The site on this target, the restriction endonuclease type IV Mrr domain-containing protein from Candidatus Lokiarchaeota archaeon, poses a problem of mixed chemistry. Aromatic and aliphatic side chains lie among lysines, glutamates and glutamines, so a binder must cover nonpolar surface without stranding polar groups away from water. The interfaces described here come from a model, and every effect on binding is a prediction obtained by scoring them.

Target sequence: MNQKLEDLVKKYMMKKYLYKELDEAVRGNSGHKWNFDAIVRHNDERFGIFIKDWNRSIGVNQVRLIEKACIDMGFQGGVIVGNMFSSHAKNYGKAKGVQIVTRSELIMKSRFS

Starting sequence of the 63-residue minibinder: SKYYFLDFLISLLPPKERKIAEKAYKKARRAEKKGDYKKAKKYYDFAQEKHDAFEKYAEKELQ

In the starting design, binder F5 and F8 lie against a hydrophobic patch around target M13 and Y17. Binder L12, from helix 1, joins helix 3 in covering the target helix that carries E105 and M108, while acidic binder residues pair with target K90 and K94. Each variant mutates the baseline, the best binder so far, and is compared with it.

## Variant 1: L12M and F54W

Together, L12M and F54W give a predicted loss. Binder M12, in helix 1, keeps leucine's contacts with target E105 and L106 but trades K109 for Y12. Binder W54, in helix 3, still covers target M108 and F112 but leaves E105. Both residues remain hydrophobic, so altered shape may be the cause, though neither can be blamed individually.

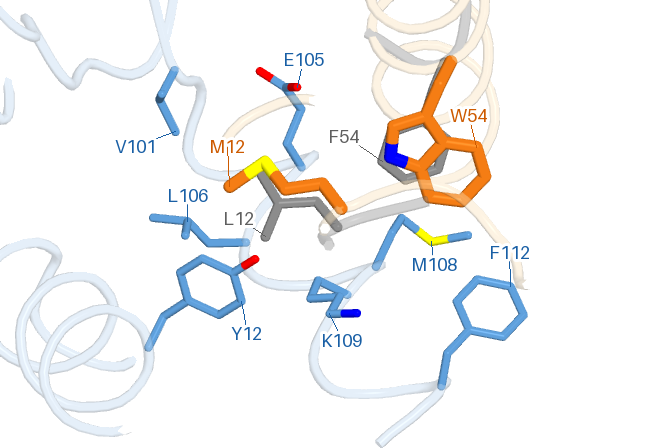
L12M and F54W near target Y12, E105, L106, M108, K109 and F112, with old side chains gray, new ones orange and target residues blue. Dashes in these pictures mark polar contacts in a single prediction; the discussion ignores those that don't recur across predictions.

## Variant 2: L12D

The L12D variant is predicted to bind worse, and the model cannot place it reliably. The original leucine rests against target E105, L106 and K109. Aspartate would put a charge beside both a hydrophobic residue and a glutamate, a probable mismatch.

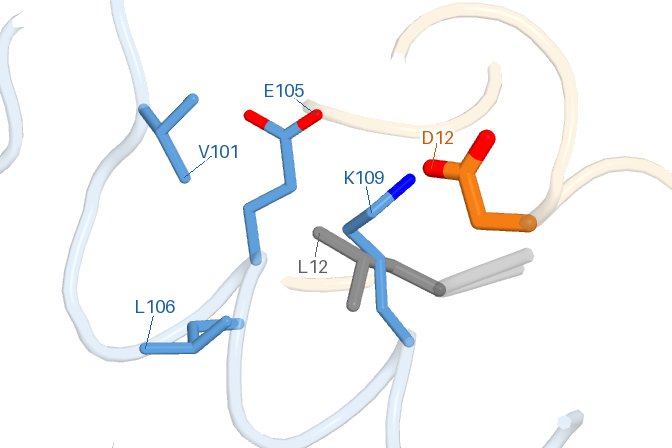
L12D beside target V101, E105, L106 and K109.

## Variant 3: L9D and A58Y

Combining L9D with A58Y is computed to be strongly unfavorable, and the binding geometry becomes uncertain. In the baseline, binder L9 in helix 1 touches target Q99, and binder A58 in helix 3 fits against target S104, E105 and M108. Burying aspartate or forcing tyrosine into alanine's space could each be costly.

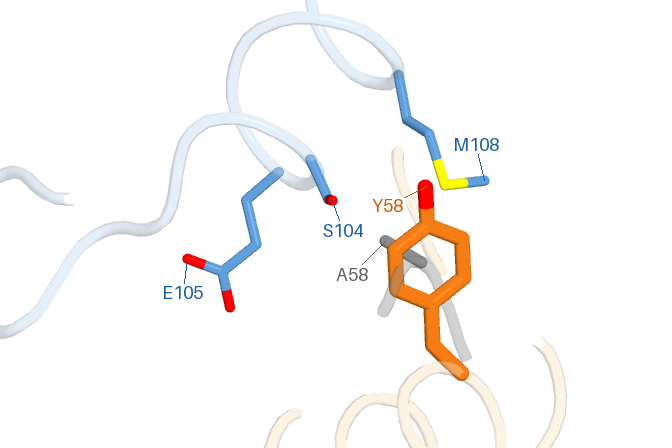
A58Y with target S104, E105 and M108.

## Variant 4: Q48S

Q48S leaves predicted binding about the same, and the baseline stands. This helix 3 glutamine only grazes target Q99, and serine only grazes target K94. Exchanging small or moderate polar groups at the rim apparently matters little.

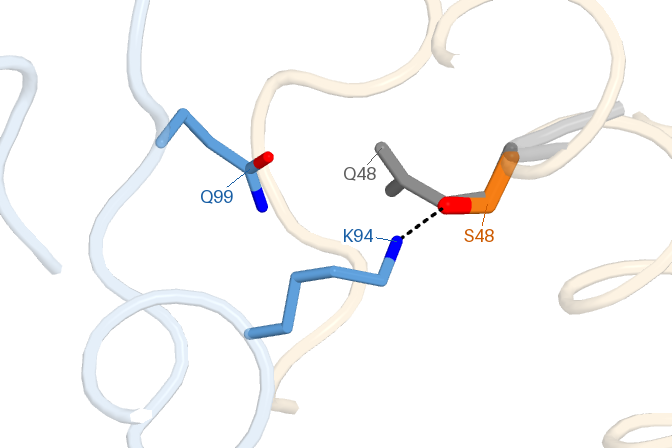
Q48S with target K94 and Q99.

## Variant 5: D7G

With D7G, the binder is less likely to bind, by the model. The helix 1 aspartate only brushes target K16 and Y17. Glycine gains a backbone hydrogen bond to that lysine, while binder L12 loses touch with target E105. Glycine's flexibility may loosen the helix, although the contacts do not establish this.

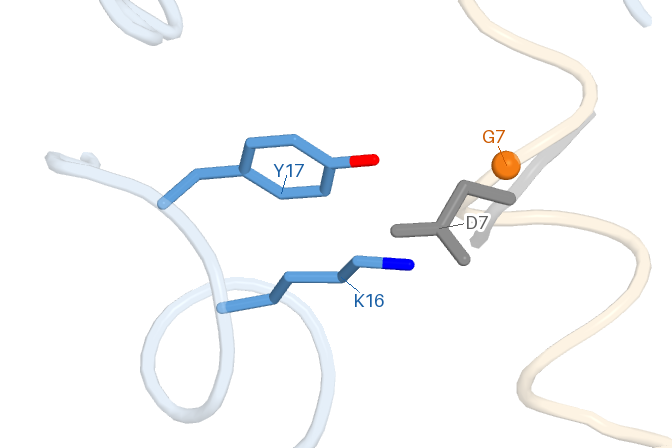
D7G near target K16 and Y17.

## Variant 6: L12K and E55W

L12K with E55W produces a large predicted loss, leaving no dependable model of the complex. Lysine brings charge to the leucine's site beside target L106 and K109. Tryptophan replaces a helix 3 glutamate that forms a salt bridge with target K90 and lies against target T102 and E105. Misplaced charge, excess bulk or both may be responsible.

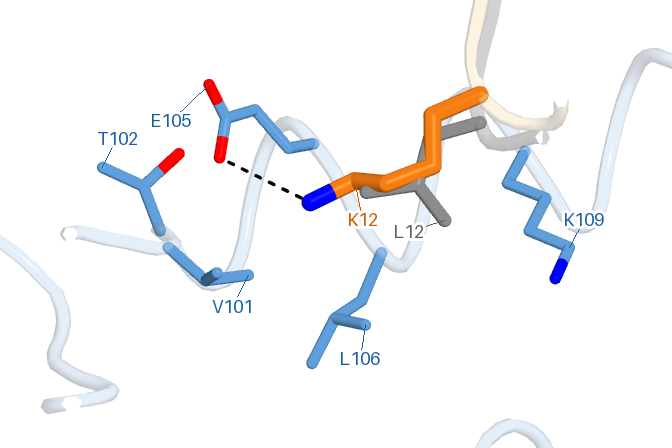
L12K among target V101, T102, E105, L106 and K109.

## Variant 7: D7N and F8Y

The pair D7N and F8Y is inferior by the score, and its placement is uncertain. Binder D7 is peripheral, but F8 nestles among target Y12, M13 and Y17. A hydroxyl may be hard to accommodate there, though the lost aspartate charge could also contribute.

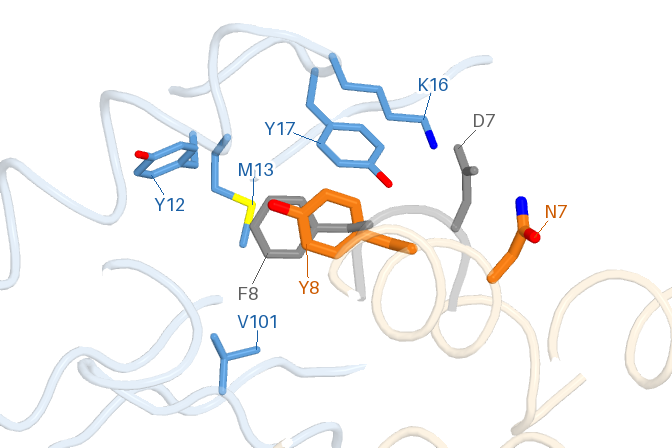
F8Y and D7N near target Y12, M13, K16, Y17 and V101.

## Variant 8: L12V

L12V alone brings a predicted loss. Where leucine sits firmly against target E105, L106 and K109, the shorter valine scarcely reaches them. Hydrophobicity therefore seems insufficient at this position without the right length and shape.

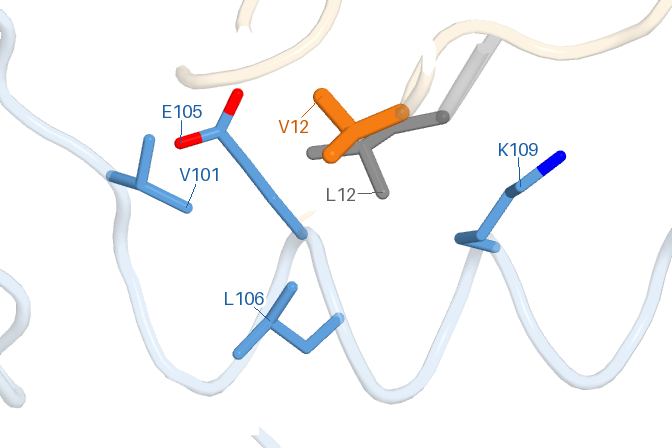
L12V facing target V101, E105, L106 and K109.

## Variant 9: L13Q and E55A

A binder carrying L13Q and E55A is predicted to bind much worse, with no well-defined position on the target. Alanine cannot make the glutamate's salt bridge to target K90 and offers less surface to target T102 and E105. Binder L13, in a loop, hardly meets target F112 but might support the binder's own fold. The two effects cannot be separated.

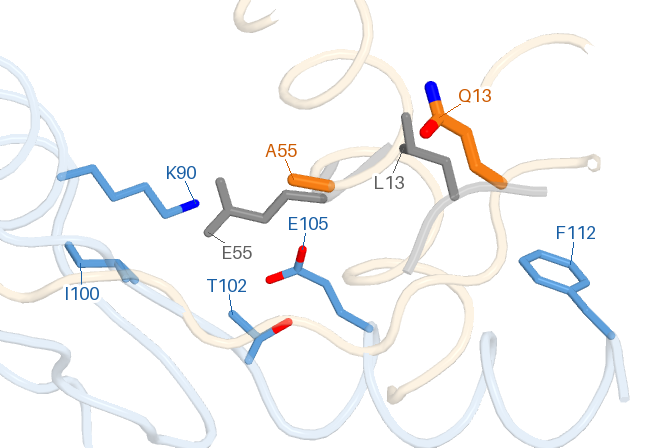
E55A and L13Q laid onto the earlier design's pose, with target K90, I100, T102, E105 and F112.

## Variant 10: R29K and Q48R

R29K and Q48R together yield a predicted gain, and both enter the baseline. Neither binder K29, in helix 2, nor R48 holds a persistent target contact. Elsewhere, binder Y4 leaves target F47 for Q99 and a hydrogen bond to the K94 backbone, binder F5 gains target H42, and binder K2 loses its hydrogen bond to target Q99. These shifts do not clearly explain the result or identify the responsible mutation.

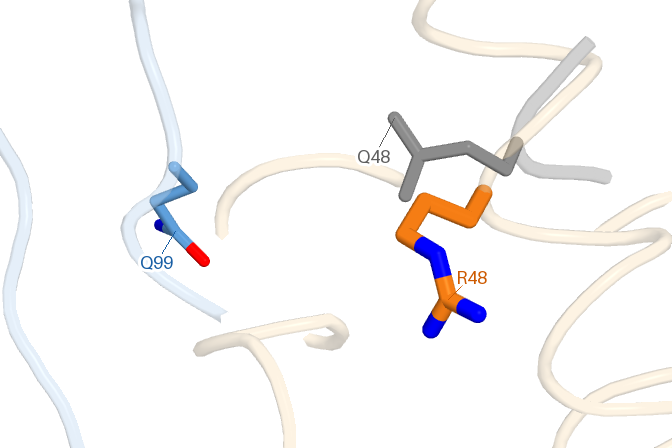
Q48R near target Q99.

## Variant 11: K56E

By the score, K56E is about level with the baseline and is not retained. Neither lysine nor glutamate engages the target steadily from this helix 3 position, which probably explains why reversing the charge is tolerated.

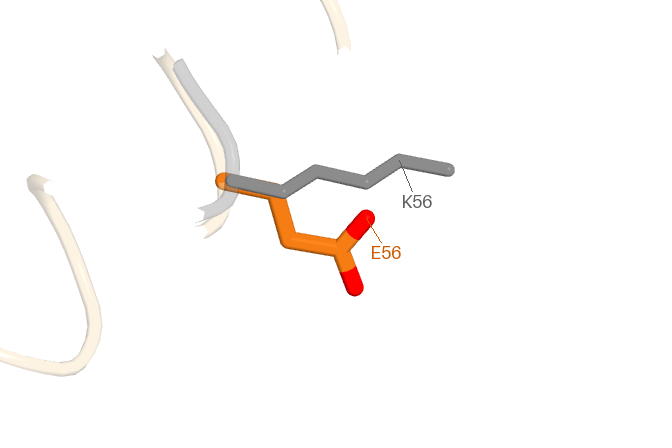
K56E, with no target residue close enough to be drawn.

## Variant 12: S1N and F5S

S1N paired with F5S is far less likely to bind, by the model, which finds no reliable arrangement. Binder S1 only skims the target, whereas F5, in the same N-terminal loop, fills a pocket lined by target M13, Y17, V40, H42, F47 and V79. Emptying this largely nonpolar pocket is the likelier cause, though F5S is not tested alone.

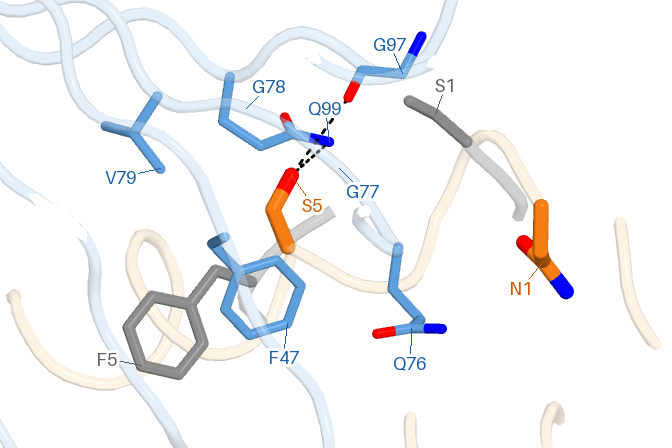
F5S and S1N with target F47, Q76, V79, G97 and Q99.

## Variant 13: F54G and E55M

F54G plus E55M is markedly inferior by the score. Glycine gives up the phenylalanine's contacts with target E105, M108 and F112. Methionine still touches target E105 but loses T102 and the salt bridge to K90, and binder H51 no longer hydrogen-bonds to target E105. Lost aromatic coverage, lost polar pairing and a more flexible helix may all contribute.

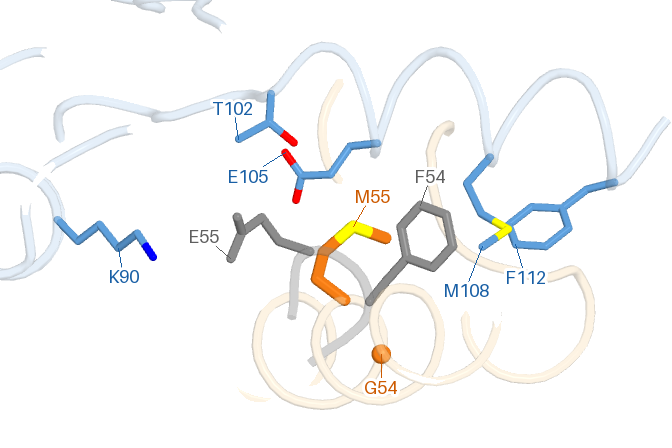
E55M and F54G against target K90, T102, E105, M108 and F112.

## Variant 14: E55Q

The E55Q variant is predicted to bind better and becomes the baseline. Glutamine gives up the salt bridge to target K90 but stays against target T102 and E105, adding hydrogen bonds to E105 and the target I100 backbone. Its amide can donate hydrogen bonds, as a charged glutamate cannot, and it avoids placing negative charge beside target E105. These benefits appear to outweigh the salt bridge. Binder Y4 also returns to target F47.

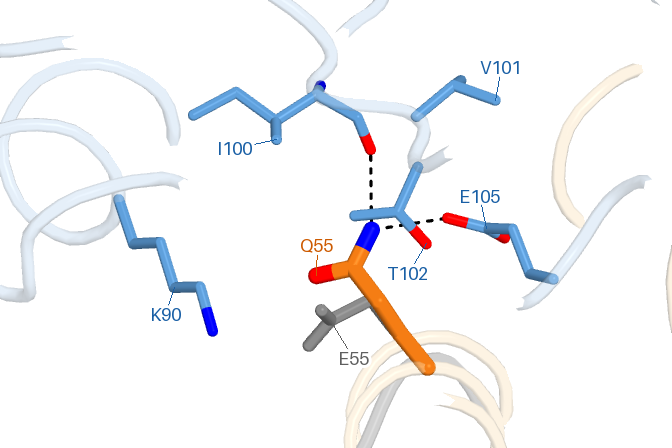
E55Q among target K90, I100, V101, T102 and E105.

## Variant 15: Y3H

Y3H makes no appreciable predicted difference and is set aside. In the N-terminal loop, tyrosine only brushes target Q99, while histidine lies against target Q76 and pairs with it backbone to backbone. Binder Y4 meanwhile loses target E45 and Q76, and binder R48 loses its hydrogen bond to target K94, so gains and losses may cancel.

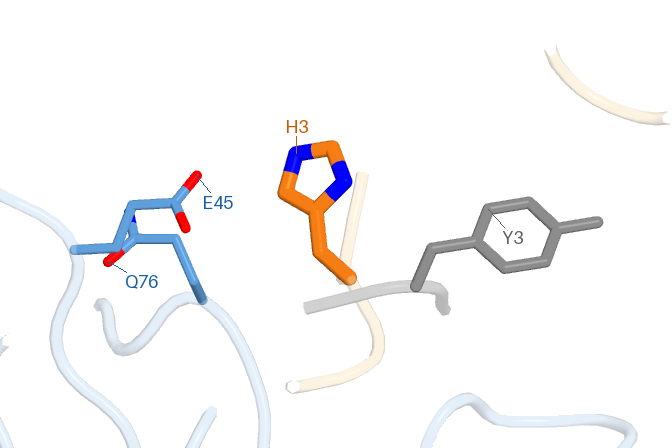
Y3H near target E45 and Q76, with the old binder laid onto the new pose.

## Variant 16: F8L and L12V

A large predicted loss accompanies F8L and L12V. Binder L8 still meets target Y12, M13 and Y17, adding a backbone hydrogen bond to Y12, but it lacks the broad aromatic face. Binder V12 abandons target E105 and L106 for Y12 and K109. L12V is already unfavorable alone, and shrinking both helix 1 residues may compound the problem, although that earlier comparison uses a different baseline.

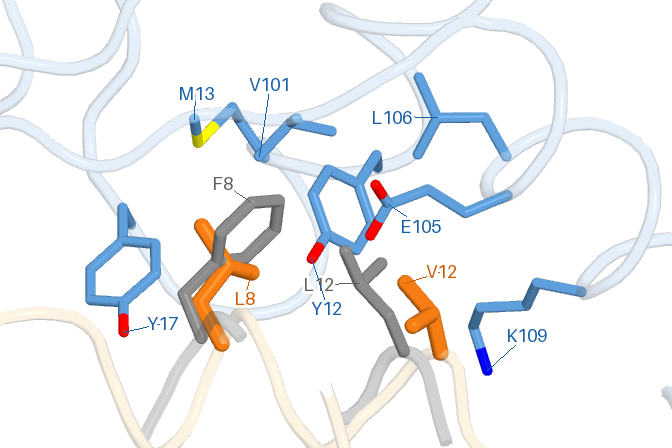
F8L and L12V with target Y12, M13, Y17, E105, L106 and K109.

## Variant 17: R48K

R48K is computed to be roughly neutral, so arginine stays. In the current baseline, binder R48 rests against target K94 and hydrogen-bonds to its backbone. Lysine only grazes target Q99, and the salt bridge from binder D52 to target K94 disappears. New contacts from binder Y4 to target G77 and G78 may compensate.

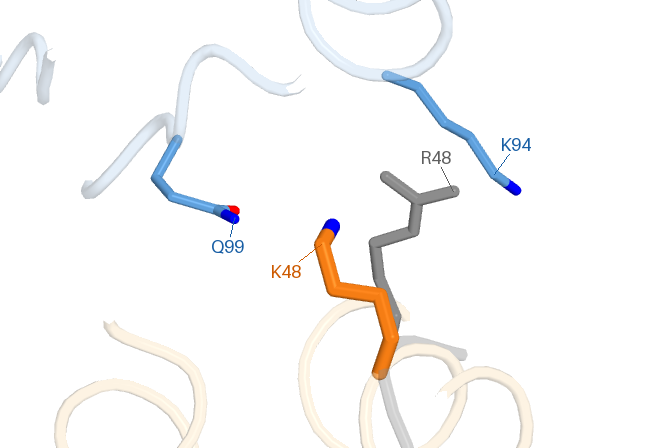
R48K near target K94 and Q99.

## The resulting design

The best design is variant 14, which carries R29K, Q48R and E55Q. It is predicted to bind far better than the starting design, and its interface is modelled with confidence.

Final sequence: SKYYFLDFLISLLPPKERKIAEKAYKKAKRAEKKGDYKKAKKYYDFAREKHDAFQKYAEKELQ

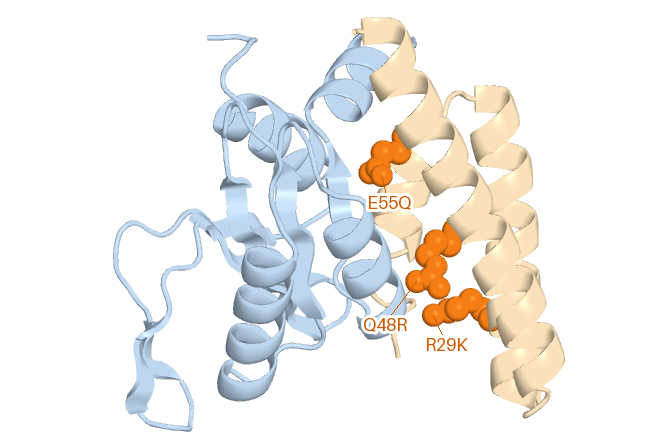
The final complex, with the target pale blue, the binder pale orange and side chains that differ from the start as orange spheres.

The predictions favor a binder with well-fitted hydrophobic anchors. Binder F5 fills the pocket around target V40, F47 and V79, F8 covers target Y12, M13 and Y17, and F54 covers target M108 and F112. Phenylalanine is the best-supported choice at each, and alanine suits the close approach at binder position 58, although these positions are changed only in paired mutations. Evidence is firmer at binder position 12, where leucine is preferred to both valine and aspartate beside target L106.

Around target E105, the model favors hydrogen-bond donors, with binder H51 alongside a neutral glutamine at position 55. Binder D52 and E59 supply salt bridges to target K94 and K90, while binder positions 3, 48 and 56 tolerate the substitutions tried. The predictions argue against shrinking the anchors or making them polar, introducing glycine into the contacting helices, and placing negative charge next to target E105.